# Nanobody variants against an HTH cro/C1-type domain-containing protein

The target was an HTH cro/C1-type domain-containing protein, and the site comprised helical surfaces and neighbouring loops. All structures and outcomes were predicted by computation, not measured.

Target sequence: MLNNLEEVRKEKNVSLVDMADLLGVKYQTVREKISGDSDFKFGEALAIQETFFPEYEIKFLFTRKKEEVNQ

Starting nanobody (VHH) sequence: EVQLVESGGGLVQPGGSLTLSCAASGFTLGDYDVAWYRQAPGKKRELVAGISSSGTTYYMDSVKGRFTISRDNAKNSVYLQMNSLRAEDTAVYYCATDYDDDSSGYDVDDFDLWGQGTLVTVSS

Folding the sequences together gives this model.
């Protein structure tokens, strides 16, 4: 589970549909990548960060552990 | 056959500049996302910059405005221009890409092809 991404996107009111539209994938695909059933490709993570969360480091957003990221 | 080779590292004074190169052989690098990582002694490898196959770029906060990643597909290469270098930038720099679909479960960083690294030392 990408806990940091989920917290930030909800705070900024970015939906999973918004992310799916950006990546050209289905909503379910985004949900699976967030839950850990599959992973975002590096380029997908770059696009999401640039588009929705440019003030956050990509390592912070896309770390699956609770608190491994140093800013 | 397939490999990434970094070059351009060296010794430089604080405030100086270096250009690192990441050259690919055996495949077309332009079809892939590329990341630069660095590792200082005793520390974890950290993502420095990235460039997607479509040209989207990313920089970690501490290098933003000082480092520029670029791609030259004619040379099958990606570059990291490092300006205003600081002692904290001292590390071995690696480029990486996610090349192999069939890899045996590459773990945390999702990259299965790495260069050998090039040492950057920033010191007076």
């Amino acid at each position: 589970m990408l806990n940091n991404l989920e917290e930030v996107r909800k705070e900024k009111n970015v939906s999973l549909v918004d992310m799916a539209d950006l990546l050209g994938v289905k909503y379910q695909t985004v949900r699976e990548k967030i839950s850990g059933d599959s992973d975002f490709k590096f380029g997908e993570a770059l696009a999401i960060q640039e588009t929705f969360f440019p003030e956050y480091e990509i390592k912070f957003l896309f770390t699956r552990k609770k608190e491994e990221v140093n800013q | 056959e397939v490999q990434l080779v970094e070059s351009g590292g060296g010794l430089v004074q604080p405030g100086g500049s270096l250009t690192l190169s990441c050259a690919a052989s055996g495949f077309t690098l332009g079809d892939y996302d590329v990341a630069w990582y660095r590792q200082a002694p005793g520390k974890k490898r950290e993502l420095v910059a990235g460039i997607s196959s479509s040209g989207t770029t990313y920089y970690m906060d501490s290098v933003k405005g000082r480092f520029t990643i670029s791609r030259d597909n004619a040379k099958n290469s990606v570059y990291l221009q490092m300006n205003s270098l600081r002692a904290e930038d001292t590390a071995v720099y690696y480029c990486a890409t996610d090349y192999d679909d069939d890899s045996s479960g590459y773990d945390v960083d999702d990259f299965d092809l790495w260069g050998q690294g090039t040492l950057v030392t920033v010191s007076s």

Numbering runs sequentially along each chain, not by an antibody scheme. Initially, binder Asp33, Ala35, Leu47 and Phe111 gathered around target Phe42. Binder Thr56 and Tyr58 met the helix bearing target Leu46, and framework Asp61 hydrogen-bonded through its backbone to target Glu57, despite their like charges. Each variant was compared with the parent sequence, the best design up to that point.

(1) The CDR2 swap p.Thr56Ser weakened predicted binding. Threonine had rested against target Leu46 and Glu50, and the variant could not be placed reliably. Losing a methyl group may have removed packing that this parent sequence needed.

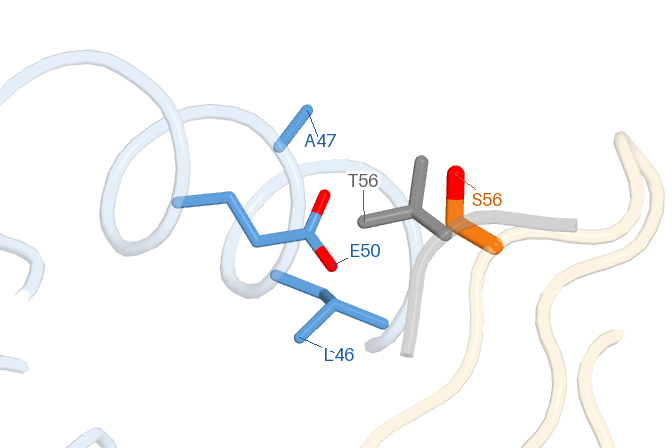
The p.Thr56Ser swap, old side chain gray and new orange, beside target Leu46, Ala47 and Glu50 in blue. Each close-up shows one of several predicted models, with close polar atoms joined by dashes; the text goes by what most predictions agree on, which may be fewer bonds.

(2) With p.Ser52Gly in CDR2, the modelled interaction got weaker. Serine had only grazed target Gly43 and Leu46, yet no dependable binding geometry remained. Glycine may have made the loop too flexible.

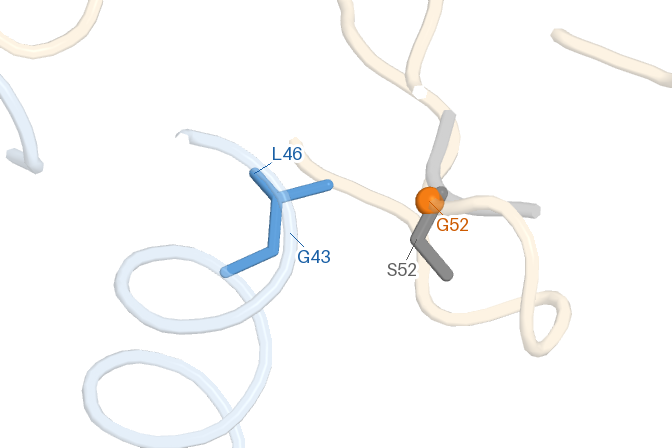
The p.Ser52Gly swap near target Gly43 and Leu46.

(3) Predicted binding was weaker after p.Ile51Leu in CDR2. Isoleucine had made marginal contact with target Phe42 and Leu46, and the variant's placement was uncertain. Those contacts explained little, though altered branching might have disturbed the binder's own packing.

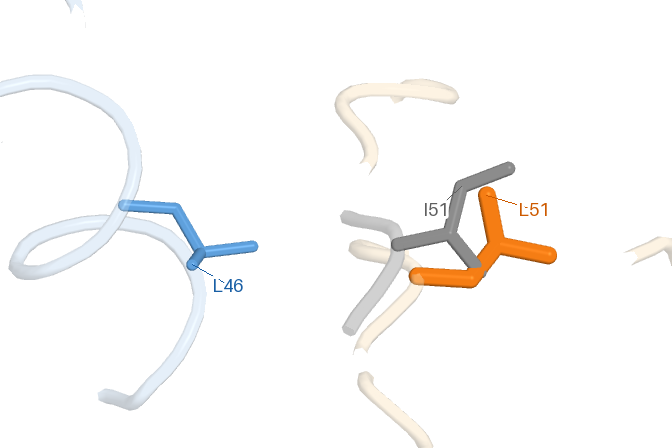
The p.Ile51Leu swap near target Leu46.

(4) The pair p.Val34Leu/p.Tyr58Asp made the modelled interaction much weaker. CDR1 Val34 had brushed target Phe42, while CDR2 Tyr58 had lain against target Leu46, Gln49 and Ile58, hydrogen-bonding to the Ile58 backbone. No convincing complex emerged. A charge beside nonpolar residues was a plausible cause, but neither swap was tested alone.

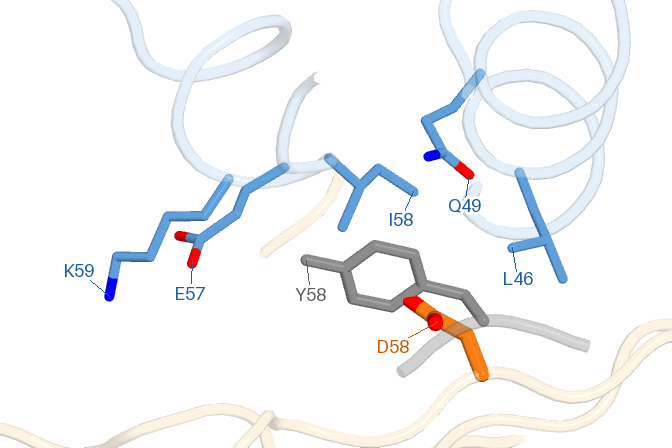
The p.Tyr58Asp swap with target Leu46, Gln49, Glu57, Ile58 and Lys59.

(5) With p.Asp109Phe in CDR3, predicted binding was stronger. Aspartate had lacked a steady partner, whereas phenylalanine nestled among target Phe42, Ile58, Lys59 and Phe62, and binder Val108 gained contact with target Phe40. The ring probably covered a hydrophobic patch ill suited to a carboxylate. This variant became the parent sequence.

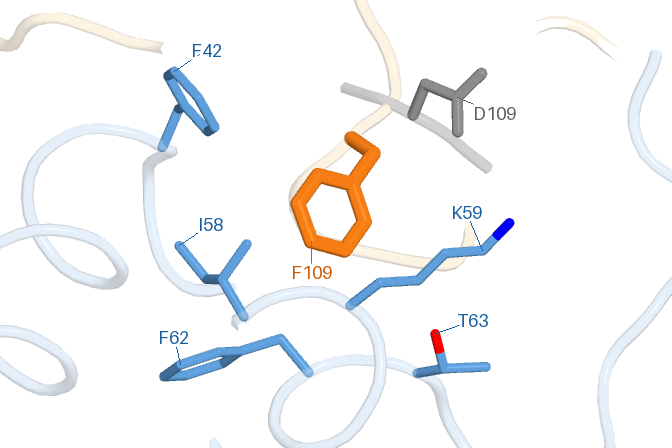
The p.Asp109Phe swap among target Phe42, Ile58, Lys59 and Phe62.

(6) Repeated on the new parent sequence, p.Thr56Ser strengthened the modelled interaction and was kept. Serine contacted target Leu46 and Ala47 and hydrogen-bonded to Glu50. Binder Ser52 met target Gly43, and new hydrogen bonds joined the binder Thr57 backbone to target Glu50 and binder Lys64 to the target Pro54 backbone. Binder Asp101 lost a salt bridge to target Lys41, and binder Val108 left target Ala45. The contrast with variant 1 suggested that serine helped only once Phe109 anchored the interface.

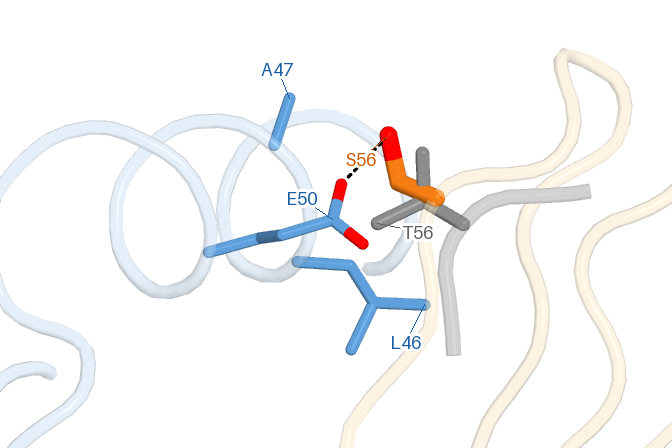
The p.Thr56Ser swap beside target Leu46, Ala47 and Glu50.

(7) The CDR1 swap p.Ala35Ser left predicted binding much weaker. Alanine's methyl group had sat against target Phe42, and the serine variant found no reliable placement. A hydroxyl was probably costly to bury against that ring.

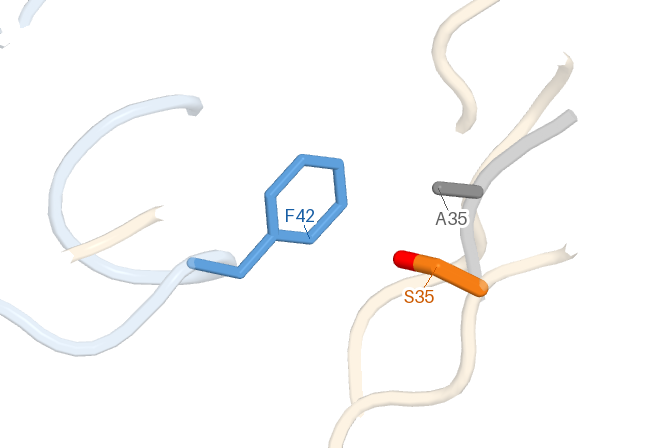
The p.Ala35Ser swap beside target Phe42.

(8) After p.Ser52Leu/p.Phe109Arg, the modelled interaction got weaker. The binder sat differently, with Leu52 reaching target Leu23 and Ala47 as well as serine's former partner, Gly43. Arg109 merely skimmed target Phe42, so the loss of aromatic packing may have outweighed leucine's added contacts.

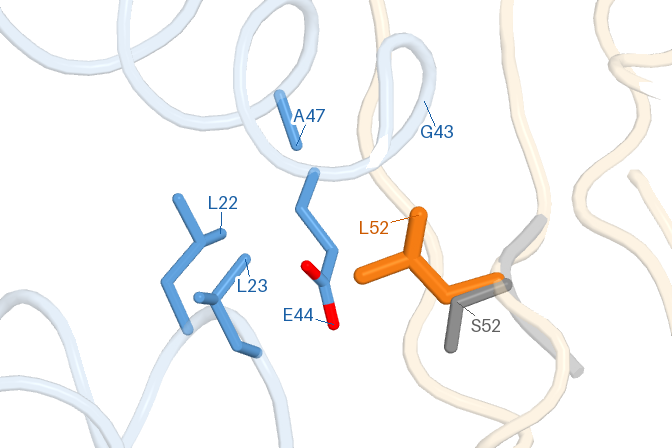
The p.Ser52Leu swap near target Leu23, Gly43 and Ala47, with the old binder laid onto the new pose.

(9) Predicted binding was much weaker with p.Tyr58Arg/p.Phe109Arg. Both aromatic residues had touched target Ile58 and its nonpolar neighbours, and no credible complex formed without them. Two flexible, charged side chains presumably suited that surface poorly.

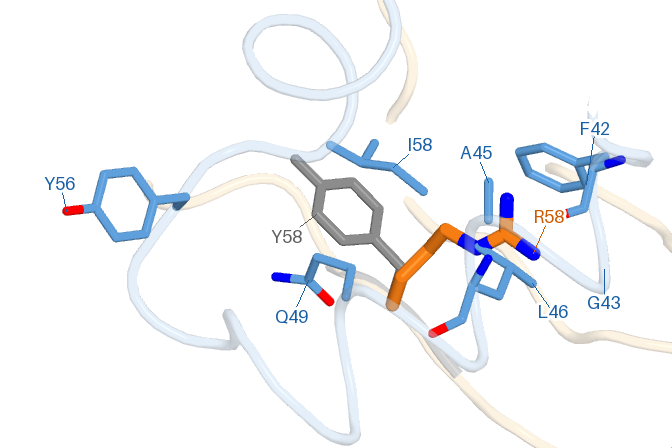
The p.Tyr58Arg swap near target Phe42, Leu46, Gln49 and Ile58, with the variant laid onto the earlier pose.

(10) Combining p.Tyr58Arg/p.Asp107Ser greatly weakened the modelled interaction. Tyr58 had hydrogen-bonded to the target Ile58 backbone, and the backbone of CDR3 Asp107 to target Asp39; the variant's position was unresolved. Arg58, shared with variant 9, was a likely contributor, though never isolated.

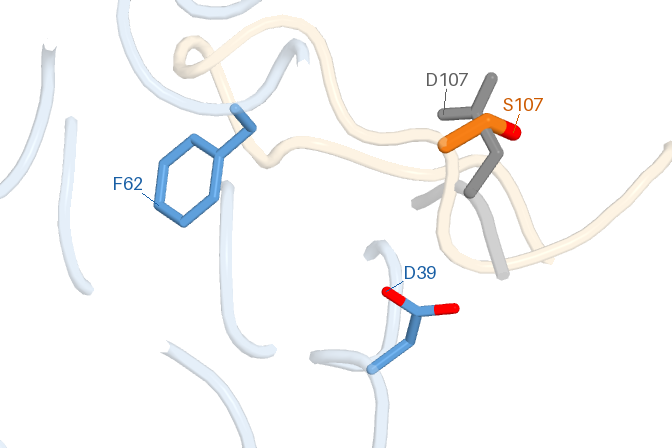
The p.Asp107Ser swap near target Asp39 and Phe62, with the variant laid onto the earlier pose.

(11) With p.Ser52Tyr/p.Tyr58Asn, predicted binding was far weaker, and no trustworthy arrangement emerged. Tyrosine may have crowded target Gly43, where serine had fitted, while asparagine offered less nonpolar surface to target Leu46 and Ile58. The two effects could not be separated.

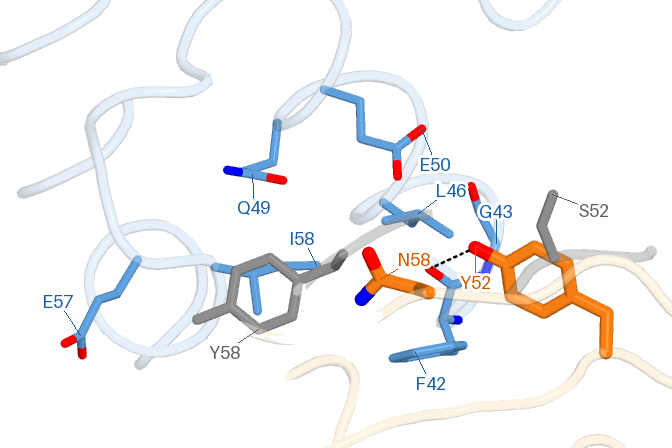
The p.Ser52Tyr/p.Tyr58Asn swaps with target Phe42, Gly43, Leu46 and Ile58.

(12) The modelled interaction got much weaker with p.Ala35Leu/p.Ser56Ile. Leu35 still met target Phe42, and Ile56 kept target Leu46 and Ala47 but lacked serine's hydrogen bond to Glu50. Binder Asp101 and Val108 engaged target Lys41, while binder Asp33 and Ser52 lost packing against target Gly43, and binder Leu47 against Phe42. The added bulk may have wedged the surfaces apart.

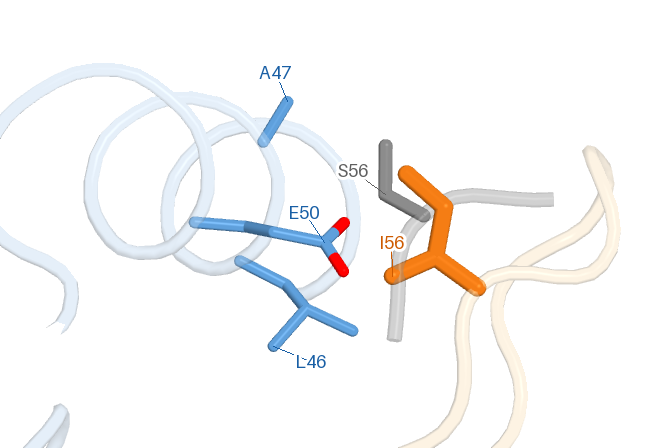
The p.Ser56Ile swap beside target Leu46, Ala47 and Glu50.

(13) The CDR3 swap p.Asp110Gly made predicted binding much weaker. Neither residue contacted the target steadily, yet the binder shifted. Its Ala35 and Leu47 left target Phe42, and its Asp33 lost packing against target Gly43. Binder Tyr58 gained target Phe42 and Glu57, and binder Asp101 paired with target Lys41. Aspartate may have helped indirectly, by holding CDR3 in shape.

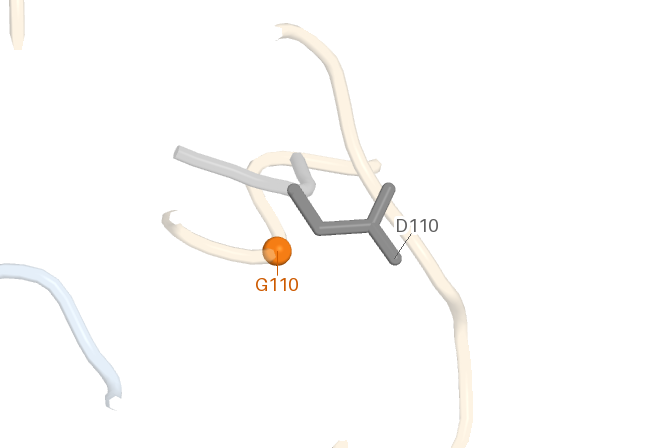
The p.Asp110Gly swap, with the old binder laid onto the new pose and no target residue close enough to draw.

(14) The pair p.Tyr58Ala/p.Val108Pro made the modelled interaction stronger and was carried forward. Ala58 kept only the packing against target Ile58. Val108 had leaned on target Phe40, Phe42 and Phe62, whereas proline touched these, Asp39 and Lys41 lightly. Binder Leu47 moved from target Phe42 to Lys59, while binder Ser52 and Met60 gained target Leu46 and Glu57, respectively. The reduced contacts at the swapped positions did not explain the gain; proline may have stiffened CDR3, or alanine allowed a closer fit.

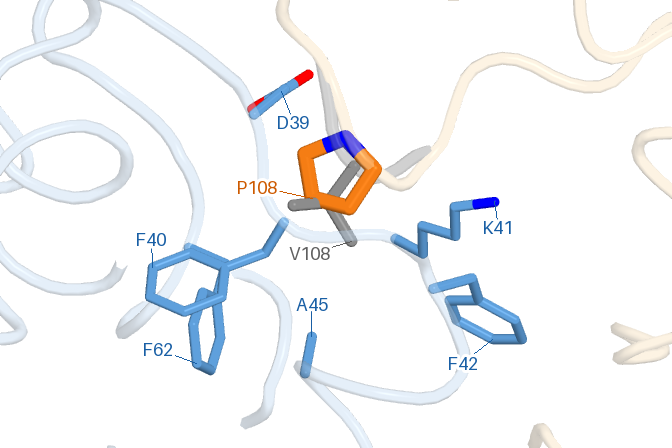
The p.Val108Pro swap with target Asp39, Phe40, Lys41, Phe42 and Phe62.

(15) Predicted binding was weaker after p.Thr57Tyr in CDR2. Its backbone hydrogen bond to target Glu50 persisted, but binder Leu47 lost target Lys59, and binder Lys64 lost its bond to target Pro54. The larger side chain possibly nudged the neighbouring framework away.

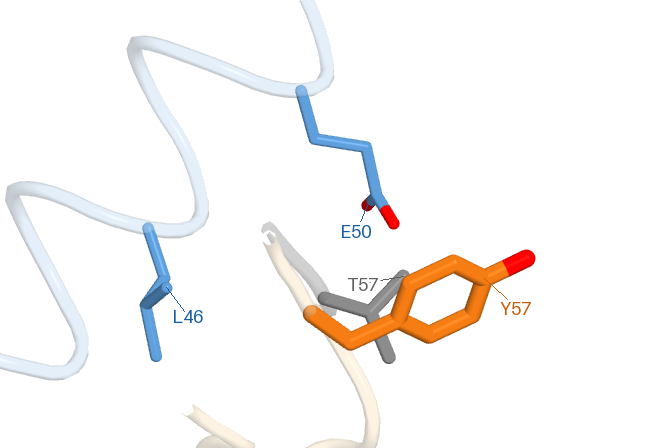
The p.Thr57Tyr swap near target Leu46 and Glu50.

(16) With p.Gly50Ser in CDR2, the modelled interaction got far weaker. Glycine had lain just within reach of target Phe42 and Leu46, and the variant had no well-defined placement. There was probably too little room for a side chain.

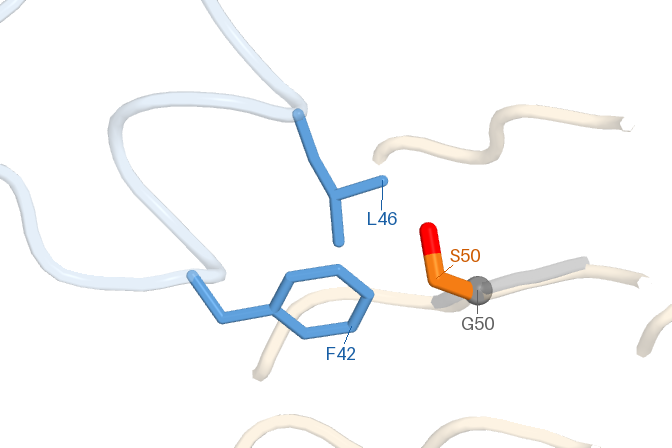
The p.Gly50Ser swap near target Phe42 and Leu46, with the variant laid onto the earlier pose.

The best design was variant 14, carrying p.Thr56Ser/p.Tyr58Ala/p.Val108Pro/p.Asp109Phe. Its predicted binding was much stronger than that of the starting nanobody, and its interface was modelled with confidence.

Final sequence: EVQLVESGGGLVQPGGSLTLSCAASGFTLGDYDVAWYRQAPGKKRELVAGISSSGSTAYMDSVKGRFTISRDNAKNSVYLQMNSLRAEDTAVYYCATDYDDDSSGYDPFDFDLWGQGTLVTVSS

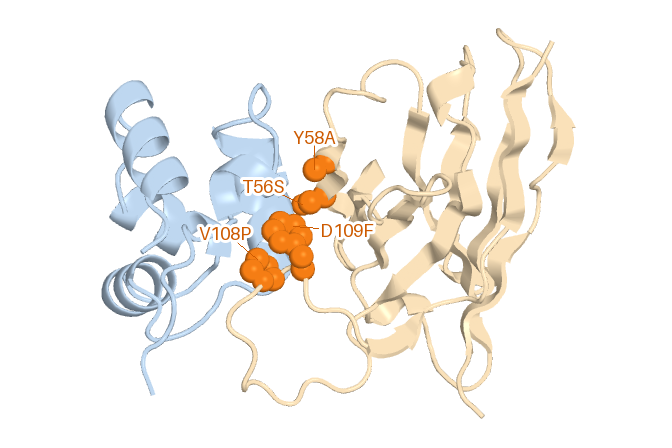
The whole final complex, target pale blue and binder pale orange, with side chains that differ from the start as orange spheres.

Overall, the predictions favored nonpolar cover for target Phe42 and its surroundings: an aromatic ring at binder position 109, also reaching target Ile58, Lys59 and Phe62, supported by binder Phe111 and a small Ala35. Along the target helix they favored compact binder residues, namely Gly50, Ser52 and, with Phe109 present, Ser56 bonded to target Glu50. Ala58 and Pro108 were favored as a pair, so tyrosine at 58 was not essential. Hydrogen bonds from binder Asp33, Thr57, Asp61, Lys64 and Asp107, and a salt bridge from Asp101 to target Lys41, completed the modelled interface. The predictions argued against charge at binder position 109, a hydroxyl at 35 or 50, leucine at 51, bulk at 57, and glycine at 52 or 110. On the less direct evidence of paired swaps, they also disfavored charged or amide side chains at 58 and bulk at 35, 52 and 56.